# Edits to an antibody Fv against a *Proteus* DUF2732 domain-containing protein

The target is a DUF2732 domain-containing protein from *Proteus*.

Target sequence: MTFICQDFLYLIIRGLIMSKESDVTDLINAVREDERKSRAVFYAVRLHSLISKITSEQMERPEIVQLVEGEIENIEHQAQEWNYV

Starting reference, heavy chain (HC) then light chain (LC): VH: QVQLVQSGAEVKKPGSSVKVSCKASGGSISRLVIGWVRQAPGQGLEWVGSVQPQSGLANYARKFQGRVTITADKSSNIAYMELTSLRFEDTAVYYCARLKPSLLKGIPGGLNMDIDVWGQGTTVTVSS VL: QSALTQPPSASGSPGQSVTISCTGTYNDIGGYNSVSWYQQHAGKVPKLMIFEDSKRPSGVPDRFSGSKSGNTASLTVSGLQAEDEADYYCSSFLRNEFVIVFGGGTKLTVL

In silico complex, binder last:
């Protein structure tokens, strides 16, 4: 026969519930952190590559504007593709 | 998981061009950075350049600027490297590579790149 | 034309430790770059052994270790085994030029 009283059972259930909520919160935070890092890396790659190309080709202002406008368009398109639903 | 499979060996004459292909399997190339490295017989590794397939933006090592074109076709999942005006010293094994970018902690603008997947290599022989 | 200087060869007996150096400048090693190391067995494709100066990819034994001080990076192979006989290349990514530079390579011989 179990000797579990209401107070003791309540403490056990509370501990289990808080543990589950903490695990879910930790998982959500880990996923959000991973997404932020991936986006930061993505933009860093695009910007460093773009700067290097502008410099190595010694582009004039009209060429730079066209290149940057093209990359803005590409980034906006790719941001829409990151929506999974 | 991503594997890179390259086109077969090529024998070319000086002054001609070669186009090497690199097909990815196990994942899309569209969000990757695909690089090219060569190795002449008995020599070390030499960087050629890279492409970002999603934008088509390519960057070349200064030595190859003007002779190399690196492209990608997202729909076929294939990257290409074309080298023109071939010389005898262009005889080498050409590797395609997946670059893994990362940001170095505590360094503003600390972009880094490593090669974590290599193709099997394509031997290009320039011979008269 | 390699930007990074490595000794052309290194050797050791089984069970010993060997250190391979990779020397560059402030702009490619010492300042704000990280160093990677690649192993290449004869006739094989290269394999990443060390990244971010000292980190190992999954599956690389911990007897491979990397470090960096000033403009010099080092790869140490402890407990040398016959299968460690290969060519080793250091590399760095130059973000302003958006290129990778390699060392000239070191041929490691296990005696």
């Amino acid at each position: 026969m179990t000797f579990i009283c209401q107070d003791f059972l309540y403490l056990i259930i509370r501990g289990l519930i808080m543990s589950k909520e903490s695990d879910v919160t930790d998982l959500i935070n880990a996923v959000r952190e991973d997404e932020r890092k991936s986006r930061a890396v993505f933009y860093a790659v695009r910007l460093h590559s773009l700067i290097s190309k502008i410099t190595s080709e010694q582009m004039e202002r009209p060429e730079i504007v066209q290149l940057v406008e093209g990359e803005i368009e590409n980034i906006e398109h790719q941001a829409q593709e990151w929506n999974y639903v | 998981q991503v594997q890179l499979v390259q086109s077969g060996a090529e024998v070319k004459k000086p002054g001609s061009s070669v186009k090497v292909s690199c097909k990815a399997s196990g994942g899309s190339i569209s969000r990757l950075v695909i690089g090219w490295v060569r190795q002449a017989p008995g020599q070390g590794l030499e960087w050629v350049g890279s492409v970002q397939p999603q934008s088509g933006l390519a960057n070349y090592a200064r030595k190859f600027q003007g002779r190399v074109t690196i492209t990608a076709d997202k729909s076929s999942n294939i990257a290409y490297m074309e080298l023109t005006s071939l010389r005898f010293e262009d005889t080498a094994v050409y590797y395609c590579a997946r670059l893994k970018p990362s940001l170095l902690k505590g360094i503003p603008g600390g972009l880094n790149m490593d090669i974590d997947v290599w193709g099997q290599g394509t031997t290009v022989t320039v011979s008269s | 034309q390699s930007a990074l200087t490595q000794p052309p060869s290194a050797s050791g007996s089984p069970g010993q430790s060997v250190t391979i150096s990779c020397t560059g400048t402030y702009n490619d090693i010492g300042g704000y770059n990280s160093v990677s190391w690649y192993q290449q067995h004869a006739g094989k494709v290269p394999k990443l052994m060390i990244f971010e100066d000292s980190k190992r990819p999954s599956g690389v034994p911990d007897r491979f270790s990397g470090s960096k001080s000033g403009n010099t990076a080092s790869l140490t192979v402890s407990g040398l085994q016959a299968e460690d006989e290969a060519d080793y290349y250091c590399s760095s990514f130059l973000r302003n030029e958006f290129v990778i530079v390699f060392g000239g390579g070191t041929k490691l011989t296990v005696l």

All structures and binding effects described here are computed, and none should be read as an experimental finding. Residues are numbered sequentially along each chain.

## HC p.Val33Phe/p.Ala58Phe with LC p.Arg95Tyr

In the reference, HC Val33 (CDR-H1) only grazes the target's Val45. HC Ala58 (CDR-H2) makes a backbone hydrogen bond to target Lys53, and LC Arg95 (CDR-L3) lies against target His48. The candidate introduces an aromatic ring at all three positions.

Predicted binding is reduced, and the reference stands. None of the three new side chains is placed reliably by the model. Phe is much larger than Val or Ala, so crowding may contribute, but the edits cannot be separated.

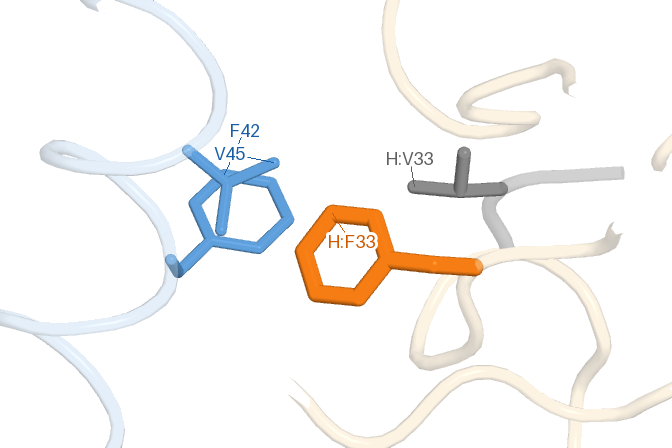
HC p.Val33Phe, with target residues Phe42 and Val45. Here and below, any dashes link polar atoms that lie close in one sampled model; a bond that most other predictions lack is treated as absent in the text.

## HC p.Leu103Tyr

HC Leu103, in CDR-H3, makes apolar contact with the target's Ala40 and Val41. The edit exchanges it for a larger aromatic residue carrying a hydroxyl group.

Alone in this background, the edit is predicted to be deleterious, and the reference is retained. The position of Tyr103 is too uncertain to describe its contacts, so the structure offers no explanation.

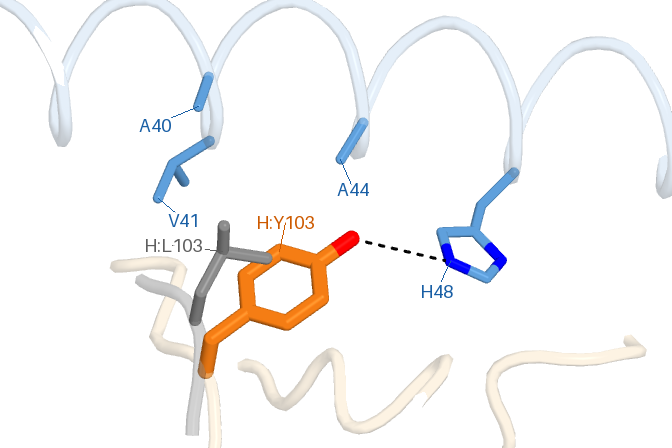
HC p.Leu103Tyr, with target residues Ala40, Val41, Ala44 and His48.

## HC p.Gly109Ala

HC Gly109 (CDR-H3) has no side chain and reaches target His48 through a backbone hydrogen bond. The edit adds a single methyl group.

Predicted binding is unchanged, and the reference is kept. In the model, Ala109 makes only marginal contact with His48 and the hydrogen bond is no longer seen. That bond may therefore contribute little to the predicted affinity.

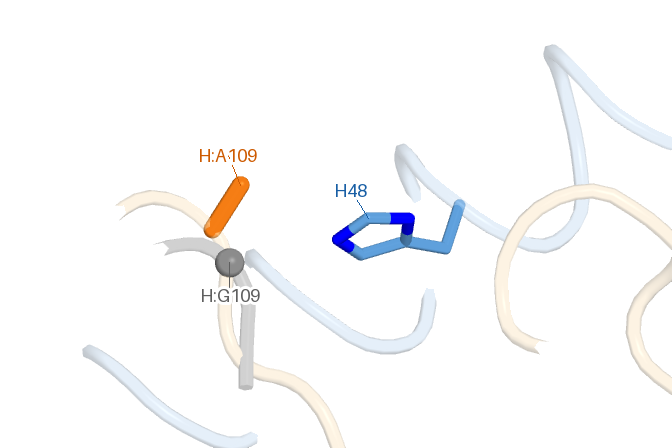
HC p.Gly109Ala, with target residue His48.

## HC p.Val33Asn/p.Leu57His/p.Pro101Trp with LC p.Phe98Leu

HC Val33 sits at the edge of target Val45. HC Leu57 (CDR-H2) covers target Ser49, Leu50 and Lys53, while HC Pro101 (CDR-H3) rests on Val41 and Val45. LC Phe98 (CDR-L3) contacts Val45, His48 and Ser49.

This candidate is predicted to be deleterious, so the reference does not change. No new side chain has a dependable placement. Asn and His bring polarity to positions held by apolar residues, which may be unfavorable here, though no single edit can be blamed.

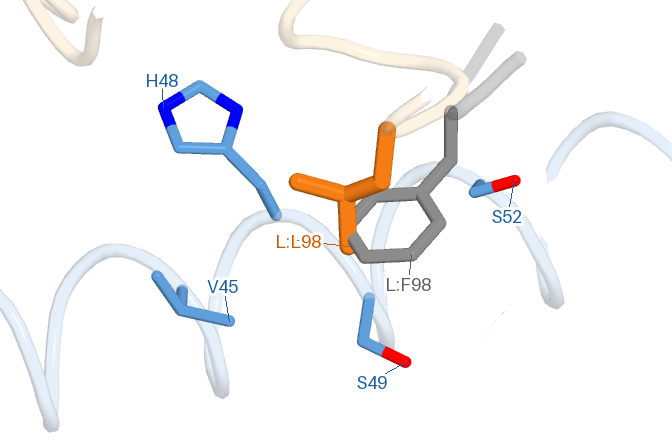
LC p.Phe98Leu, with target residues Val45, His48, Ser49 and Ser52.

## LC p.Arg95Lys

LC Arg95 (CDR-L3) lies against the target's His48. The edit keeps the positive charge but replaces the guanidinium group with an amine.

The edit is predicted to be beneficial, and the candidate becomes the new reference. Lys95 still lies against His48. Because the listed contact is the same before and after, it does not explain the gain.

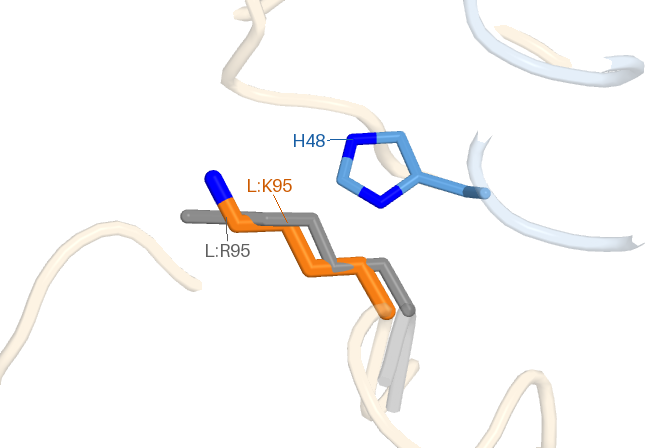
LC p.Arg95Lys, with target residue His48.

## HC p.Arg31Ile/p.Gln54His/p.Leu57Glu/p.Pro101Ile

HC Arg31 (CDR-H1) contacts target Trp82. HC Gln54 (CDR-H2) lies against Arg46 and Gln78, HC Leu57 against Ser49, Leu50 and Lys53, and HC Pro101 against Val41 and Val45.

Predicted binding is strongly reduced, and the reference remains in place. The new contacts cannot be assigned with confidence. One plausible factor is Glu57, which puts a charged group where an apolar side chain had covered Leu50; the other three edits may matter as much.

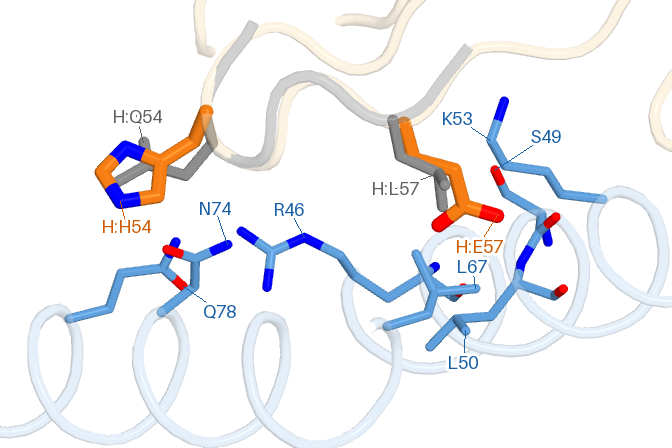
HC p.Leu57Glu and p.Gln54His, laid onto the earlier design's pose, with target residues Arg46, Ser49, Leu50, Lys53, Leu67, Asn74 and Gln78.

## HC p.Ser55Asp/p.Leu111Tyr with LC p.Lys95Arg

HC Ser55 (CDR-H2) comes only marginally near target Arg46, Glu71 and Asn74. HC Leu111 (CDR-H3) makes apolar contact with Ala44, Val45 and His48. LC Lys95 lies against His48, and its edit restores the starting Arg.

Predicted binding is improved, and this candidate is the reference from here on. Asp55 forms a salt bridge with Arg46 and a hydrogen bond to Asn74, despite the like charge of nearby Glu71. Tyr111 keeps the Leu contacts, adds Val41 and hydrogen-bonds to His48. These polar contacts probably help, but the gain belongs to the combination.

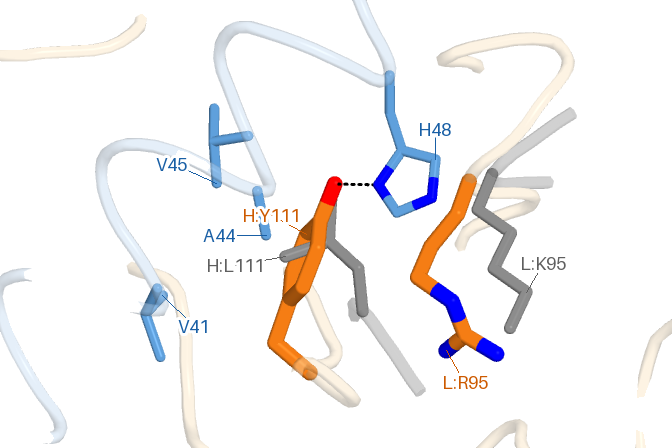
HC p.Leu111Tyr and LC p.Lys95Arg, with target residues Val41, Ala44, Val45 and His48.

## HC p.Asp55Ser/p.Leu57Ile/p.Tyr111Leu with LC p.Asn96Gly

HC Asp55 pairs with target Arg46 and hydrogen-bonds to Asn74. HC Leu57 now covers Arg46, Ser49, Leu50 and Lys53. HC Tyr111 contacts Val41, Ala44, Val45 and His48, with a hydrogen bond to His48, while LC Asn96 (CDR-L3) skims His48, Ile51 and Ser52.

The candidate is predicted to be deleterious, and the reference holds. Ser55 and Leu111 return to their earlier, weaker contact patterns, Ile57 touches only Leu50, and Gly96 barely reaches Ser52. Loss of the charge pair and the Tyr hydrogen bond is a likely contributor.

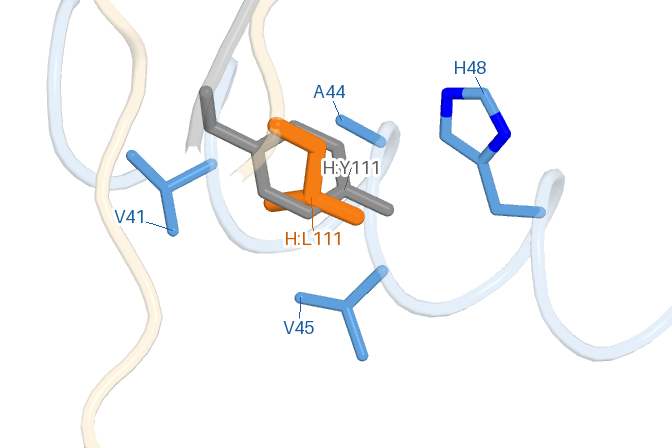
HC p.Tyr111Leu, with target residues Val41, Ala44, Val45 and His48.

## HC p.Asp55Asn/p.Leu103Ala/p.Tyr111Phe

HC Asp55 and HC Tyr111 make the polar contacts just described. HC Leu103 now lies against target Lys37 and Val41.

Predicted binding is strongly reduced, leaving the reference as it was. Asn55 touches Arg46 and Asn74 and hydrogen-bonds to Glu71, but it has no charge to pair with Arg46. Ala103 just reaches Val41. Phe111 retains Ala44, Val45 and His48 without the hydrogen bond. The combined loss of charge, size and a hydroxyl group may explain the result.

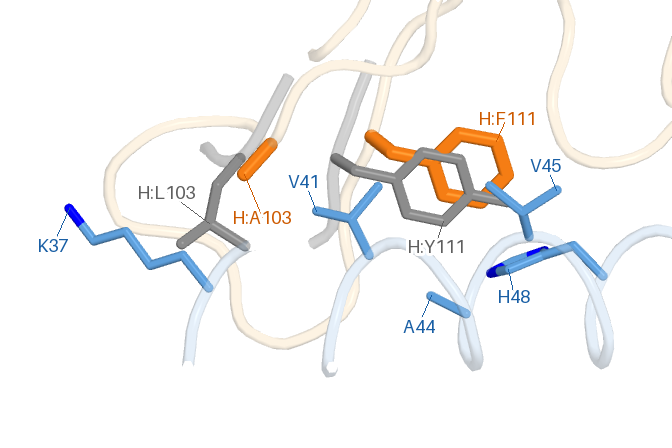
HC p.Tyr111Phe and p.Leu103Ala, with target residues Lys37, Val41, Ala44, Val45 and His48.

## HC p.Asn59Thr

HC Asn59 (CDR-H2) uses its side chain to hydrogen-bond to the target's Ser49, at both backbone and side chain, and to Ser52. It also lies against Ser49.

By itself, the edit is predicted to be deleterious, and the reference stays. Thr59 still touches Ser49 and Ser52, but the hydrogen bonds are gone. Thr lacks the amide group of Asn, a likely reason for the loss.

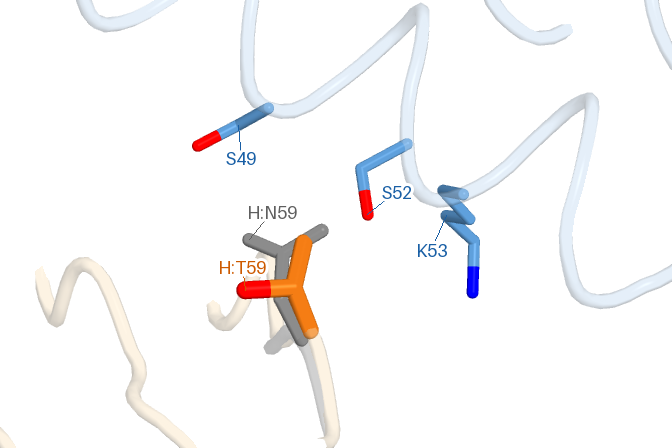
HC p.Asn59Thr, with target residues Ser49, Ser52 and Lys53.

## HC p.Leu57Ile/p.Asn59Pro/p.Met113Ile with LC p.Phe98Tyr

HC Leu57 covers target Arg46, Ser49, Leu50 and Lys53, and HC Asn59 hydrogen-bonds to Ser49 and Ser52. HC Met113 (CDR-H3) contacts Val45, and LC Phe98 contacts Val45, His48 and Ser49.

A strong reduction in predicted binding follows, with no change of reference. The model does not settle where the new side chains lie. Pro59 has no amide side chain to replace that of Asn, which may be part of the cause.

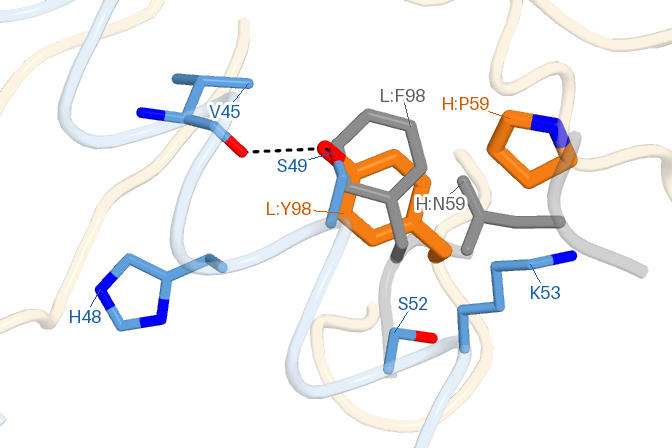
LC p.Phe98Tyr and HC p.Asn59Pro, with target residues Val45, His48, Ser49, Ser52 and Lys53.

## HC p.Arg31His/p.Asn59Tyr/p.Pro101Trp

HC Arg31 now contacts target Phe42 and hydrogen-bonds to Gln78. HC Asn59 hydrogen-bonds to Ser49 and Ser52, and HC Pro101 touches Val41.

The candidate is predicted to be strongly deleterious, and the reference is unchanged. Its new contacts are unresolved. Tyr59 also lacks the Asn amide, a possible factor alongside the other two edits.

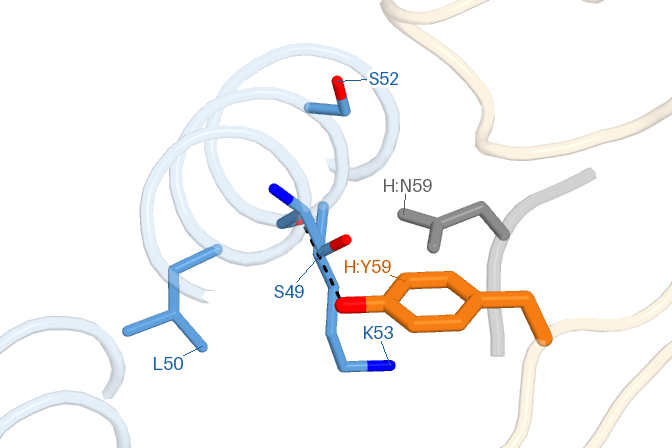
HC p.Asn59Tyr, with target residues Ser49, Leu50, Ser52 and Lys53.

## HC p.Leu57Pro

HC Leu57 spans target Arg46, Ser49, Leu50 and Lys53. The edit replaces its flexible side chain with the compact ring of Pro.

Predicted binding is reduced by this edit alone, and the reference is kept. Pro57 still meets Ser49 and Leu50 but no longer Arg46 or Lys53. Its smaller side chain probably covers less of the target.

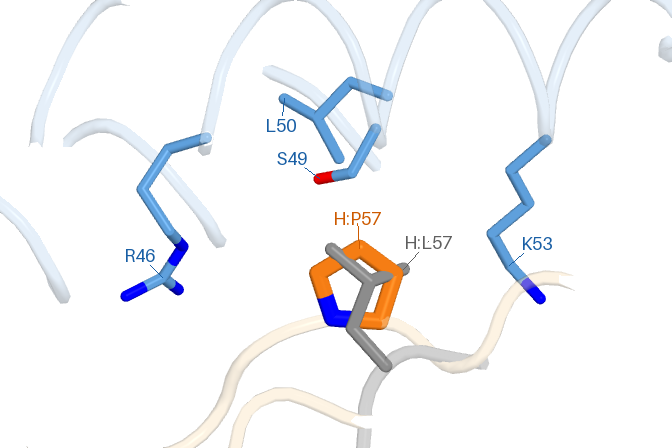
HC p.Leu57Pro, with target residues Arg46, Ser49, Leu50 and Lys53.

## HC p.Asp55Asn/p.Leu57Asn with LC p.Phe98Ile

HC Asp55 holds the salt bridge to target Arg46, HC Leu57 covers the Arg46 to Lys53 stretch, and LC Phe98 contacts Val45, His48 and Ser49.

Together, the edits are predicted to be strongly deleterious, and the reference persists. The model gives no trustworthy contacts for the replacements. Losing a negative charge at HC 55 and an apolar side chain at HC 57 are both plausible causes.

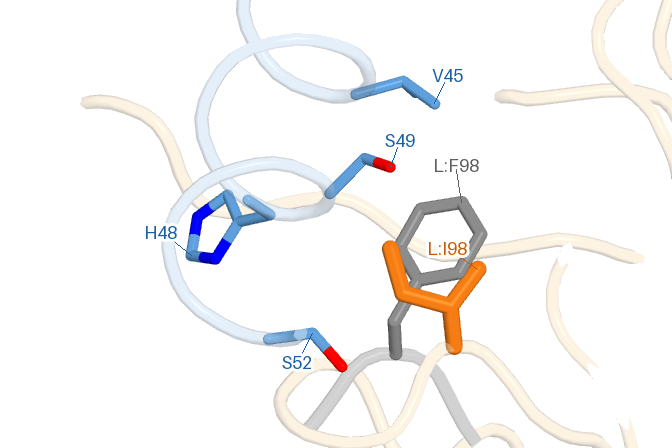
LC p.Phe98Ile, with target residues Val45, His48, Ser49 and Ser52.

## HC p.Asn59Leu with LC p.Asn96Leu/p.Phe98Glu

HC Asn59 hydrogen-bonds to target Ser49 and Ser52. LC Asn96 grazes His48, Ile51 and Ser52, and LC Phe98 contacts Val45, His48 and Ser49.

Predicted binding is strongly reduced, so the reference carries on. Contacts of the new residues remain undefined. Leu59 cannot form side-chain hydrogen bonds, and Glu98 places a charge near apolar Val45; either may contribute.

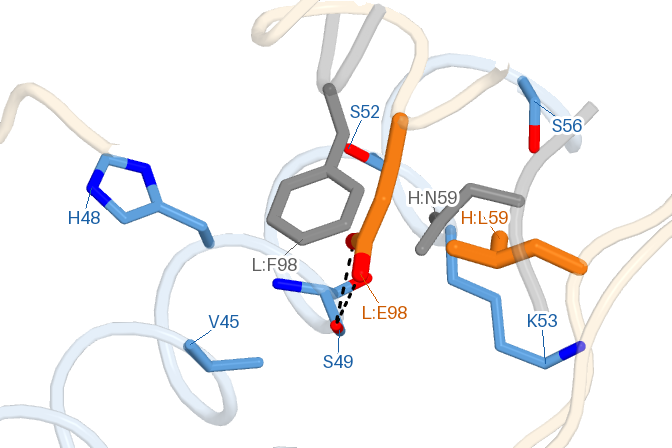
LC p.Phe98Glu and HC p.Asn59Leu, with target residues Val45, His48, Ser49, Ser52, Lys53 and Ser56.

## HC p.Leu103Tyr with LC p.Ser34Pro/p.Asn96Thr/p.Glu97Ala

HC Leu103 lies against target Lys37 and Val41. LC Ser34 (CDR-L1) has no lasting target contact, LC Asn96 skims His48, Ile51 and Ser52, and LC Glu97 (CDR-L3) hydrogen-bonds to Ser52 through its backbone.

The combination is predicted to be beneficial and becomes the reference. Tyr103, Thr96 and Ala97 keep the contacts of the residues they replace, and Pro34 still has none. These contacts do not explain the gain, nor why p.Leu103Tyr fares differently here than alone in the starting design.

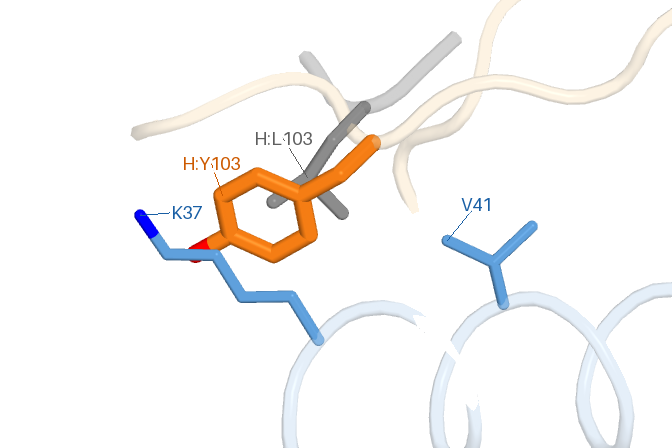
HC p.Leu103Tyr, with target residues Lys37 and Val41.

## The final reference

The last candidate is the best design overall, with predicted binding far stronger than that of the start. Confidence in its modelled interface is moderate.

Final sequence, HC then LC: VH: QVQLVQSGAEVKKPGSSVKVSCKASGGSISRLVIGWVRQAPGQGLEWVGSVQPQDGLANYARKFQGRVTITADKSSNIAYMELTSLRFEDTAVYYCARLKPSYLKGIPGGYNMDIDVWGQGTTVTVSS VL: QSALTQPPSASGSPGQSVTISCTGTYNDIGGYNPVSWYQQHAGKVPKLMIFEDSKRPSGVPDRFSGSKSGNTASLTVSGLQAEDEADYYCSSFLRTAFVIVFGGGTKLTVL

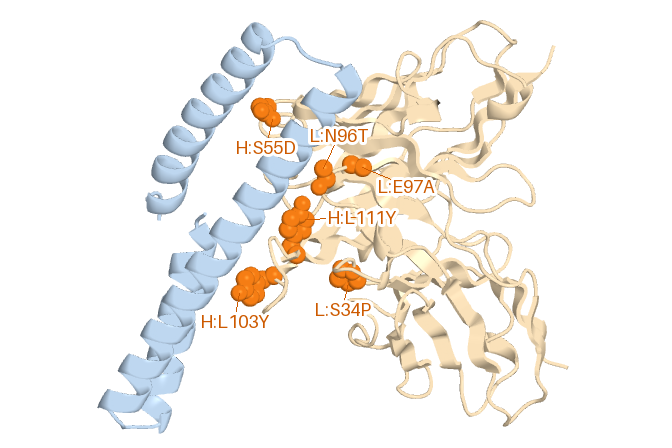
The whole final complex, with the target pale blue, the binder pale orange and the side chains that differ from the start shown as orange spheres.

## What this target wants from a binder

The predictions favor a binder that covers the helical stretch from Val41 to Lys53 with apolar side chains and adds a few well-placed polar contacts.

The clearest lessons are in CDR-H2. HC 59 favors Asn, whose side chain hydrogen-bonds to Ser49 and Ser52; Thr alone reduces predicted binding, and candidates with Pro, Tyr or Leu fare much worse. HC 57 favors Leu. Pro alone is deleterious, and every candidate with His, Glu, Ile or Asn there also loses. At HC 55, Asp suits Arg46, while candidates with Ser or Asn do worse, though always alongside other edits.

In CDR-H3, HC 111 appears to favor Tyr, which combines apolar contact with a hydrogen bond to His48; Leu and Phe lose only in combinations. HC 103 depends on context, and Tyr there is not a general rule. HC 109 tolerates Ala.

In CDR-L3, Phe at LC 98 is the safest choice, since candidates with Leu, Tyr, Ile or Glu all lose, but none tests the position alone. LC 95 accepts Lys or Arg beside His48, with no settled preference. LC 97 contacts Ser52 through its backbone, so Ala can keep that bond.

What the predictions advise against is giving up the Asn59 amide, shrinking or polarizing HC 57, and removing the negative charge at HC 55.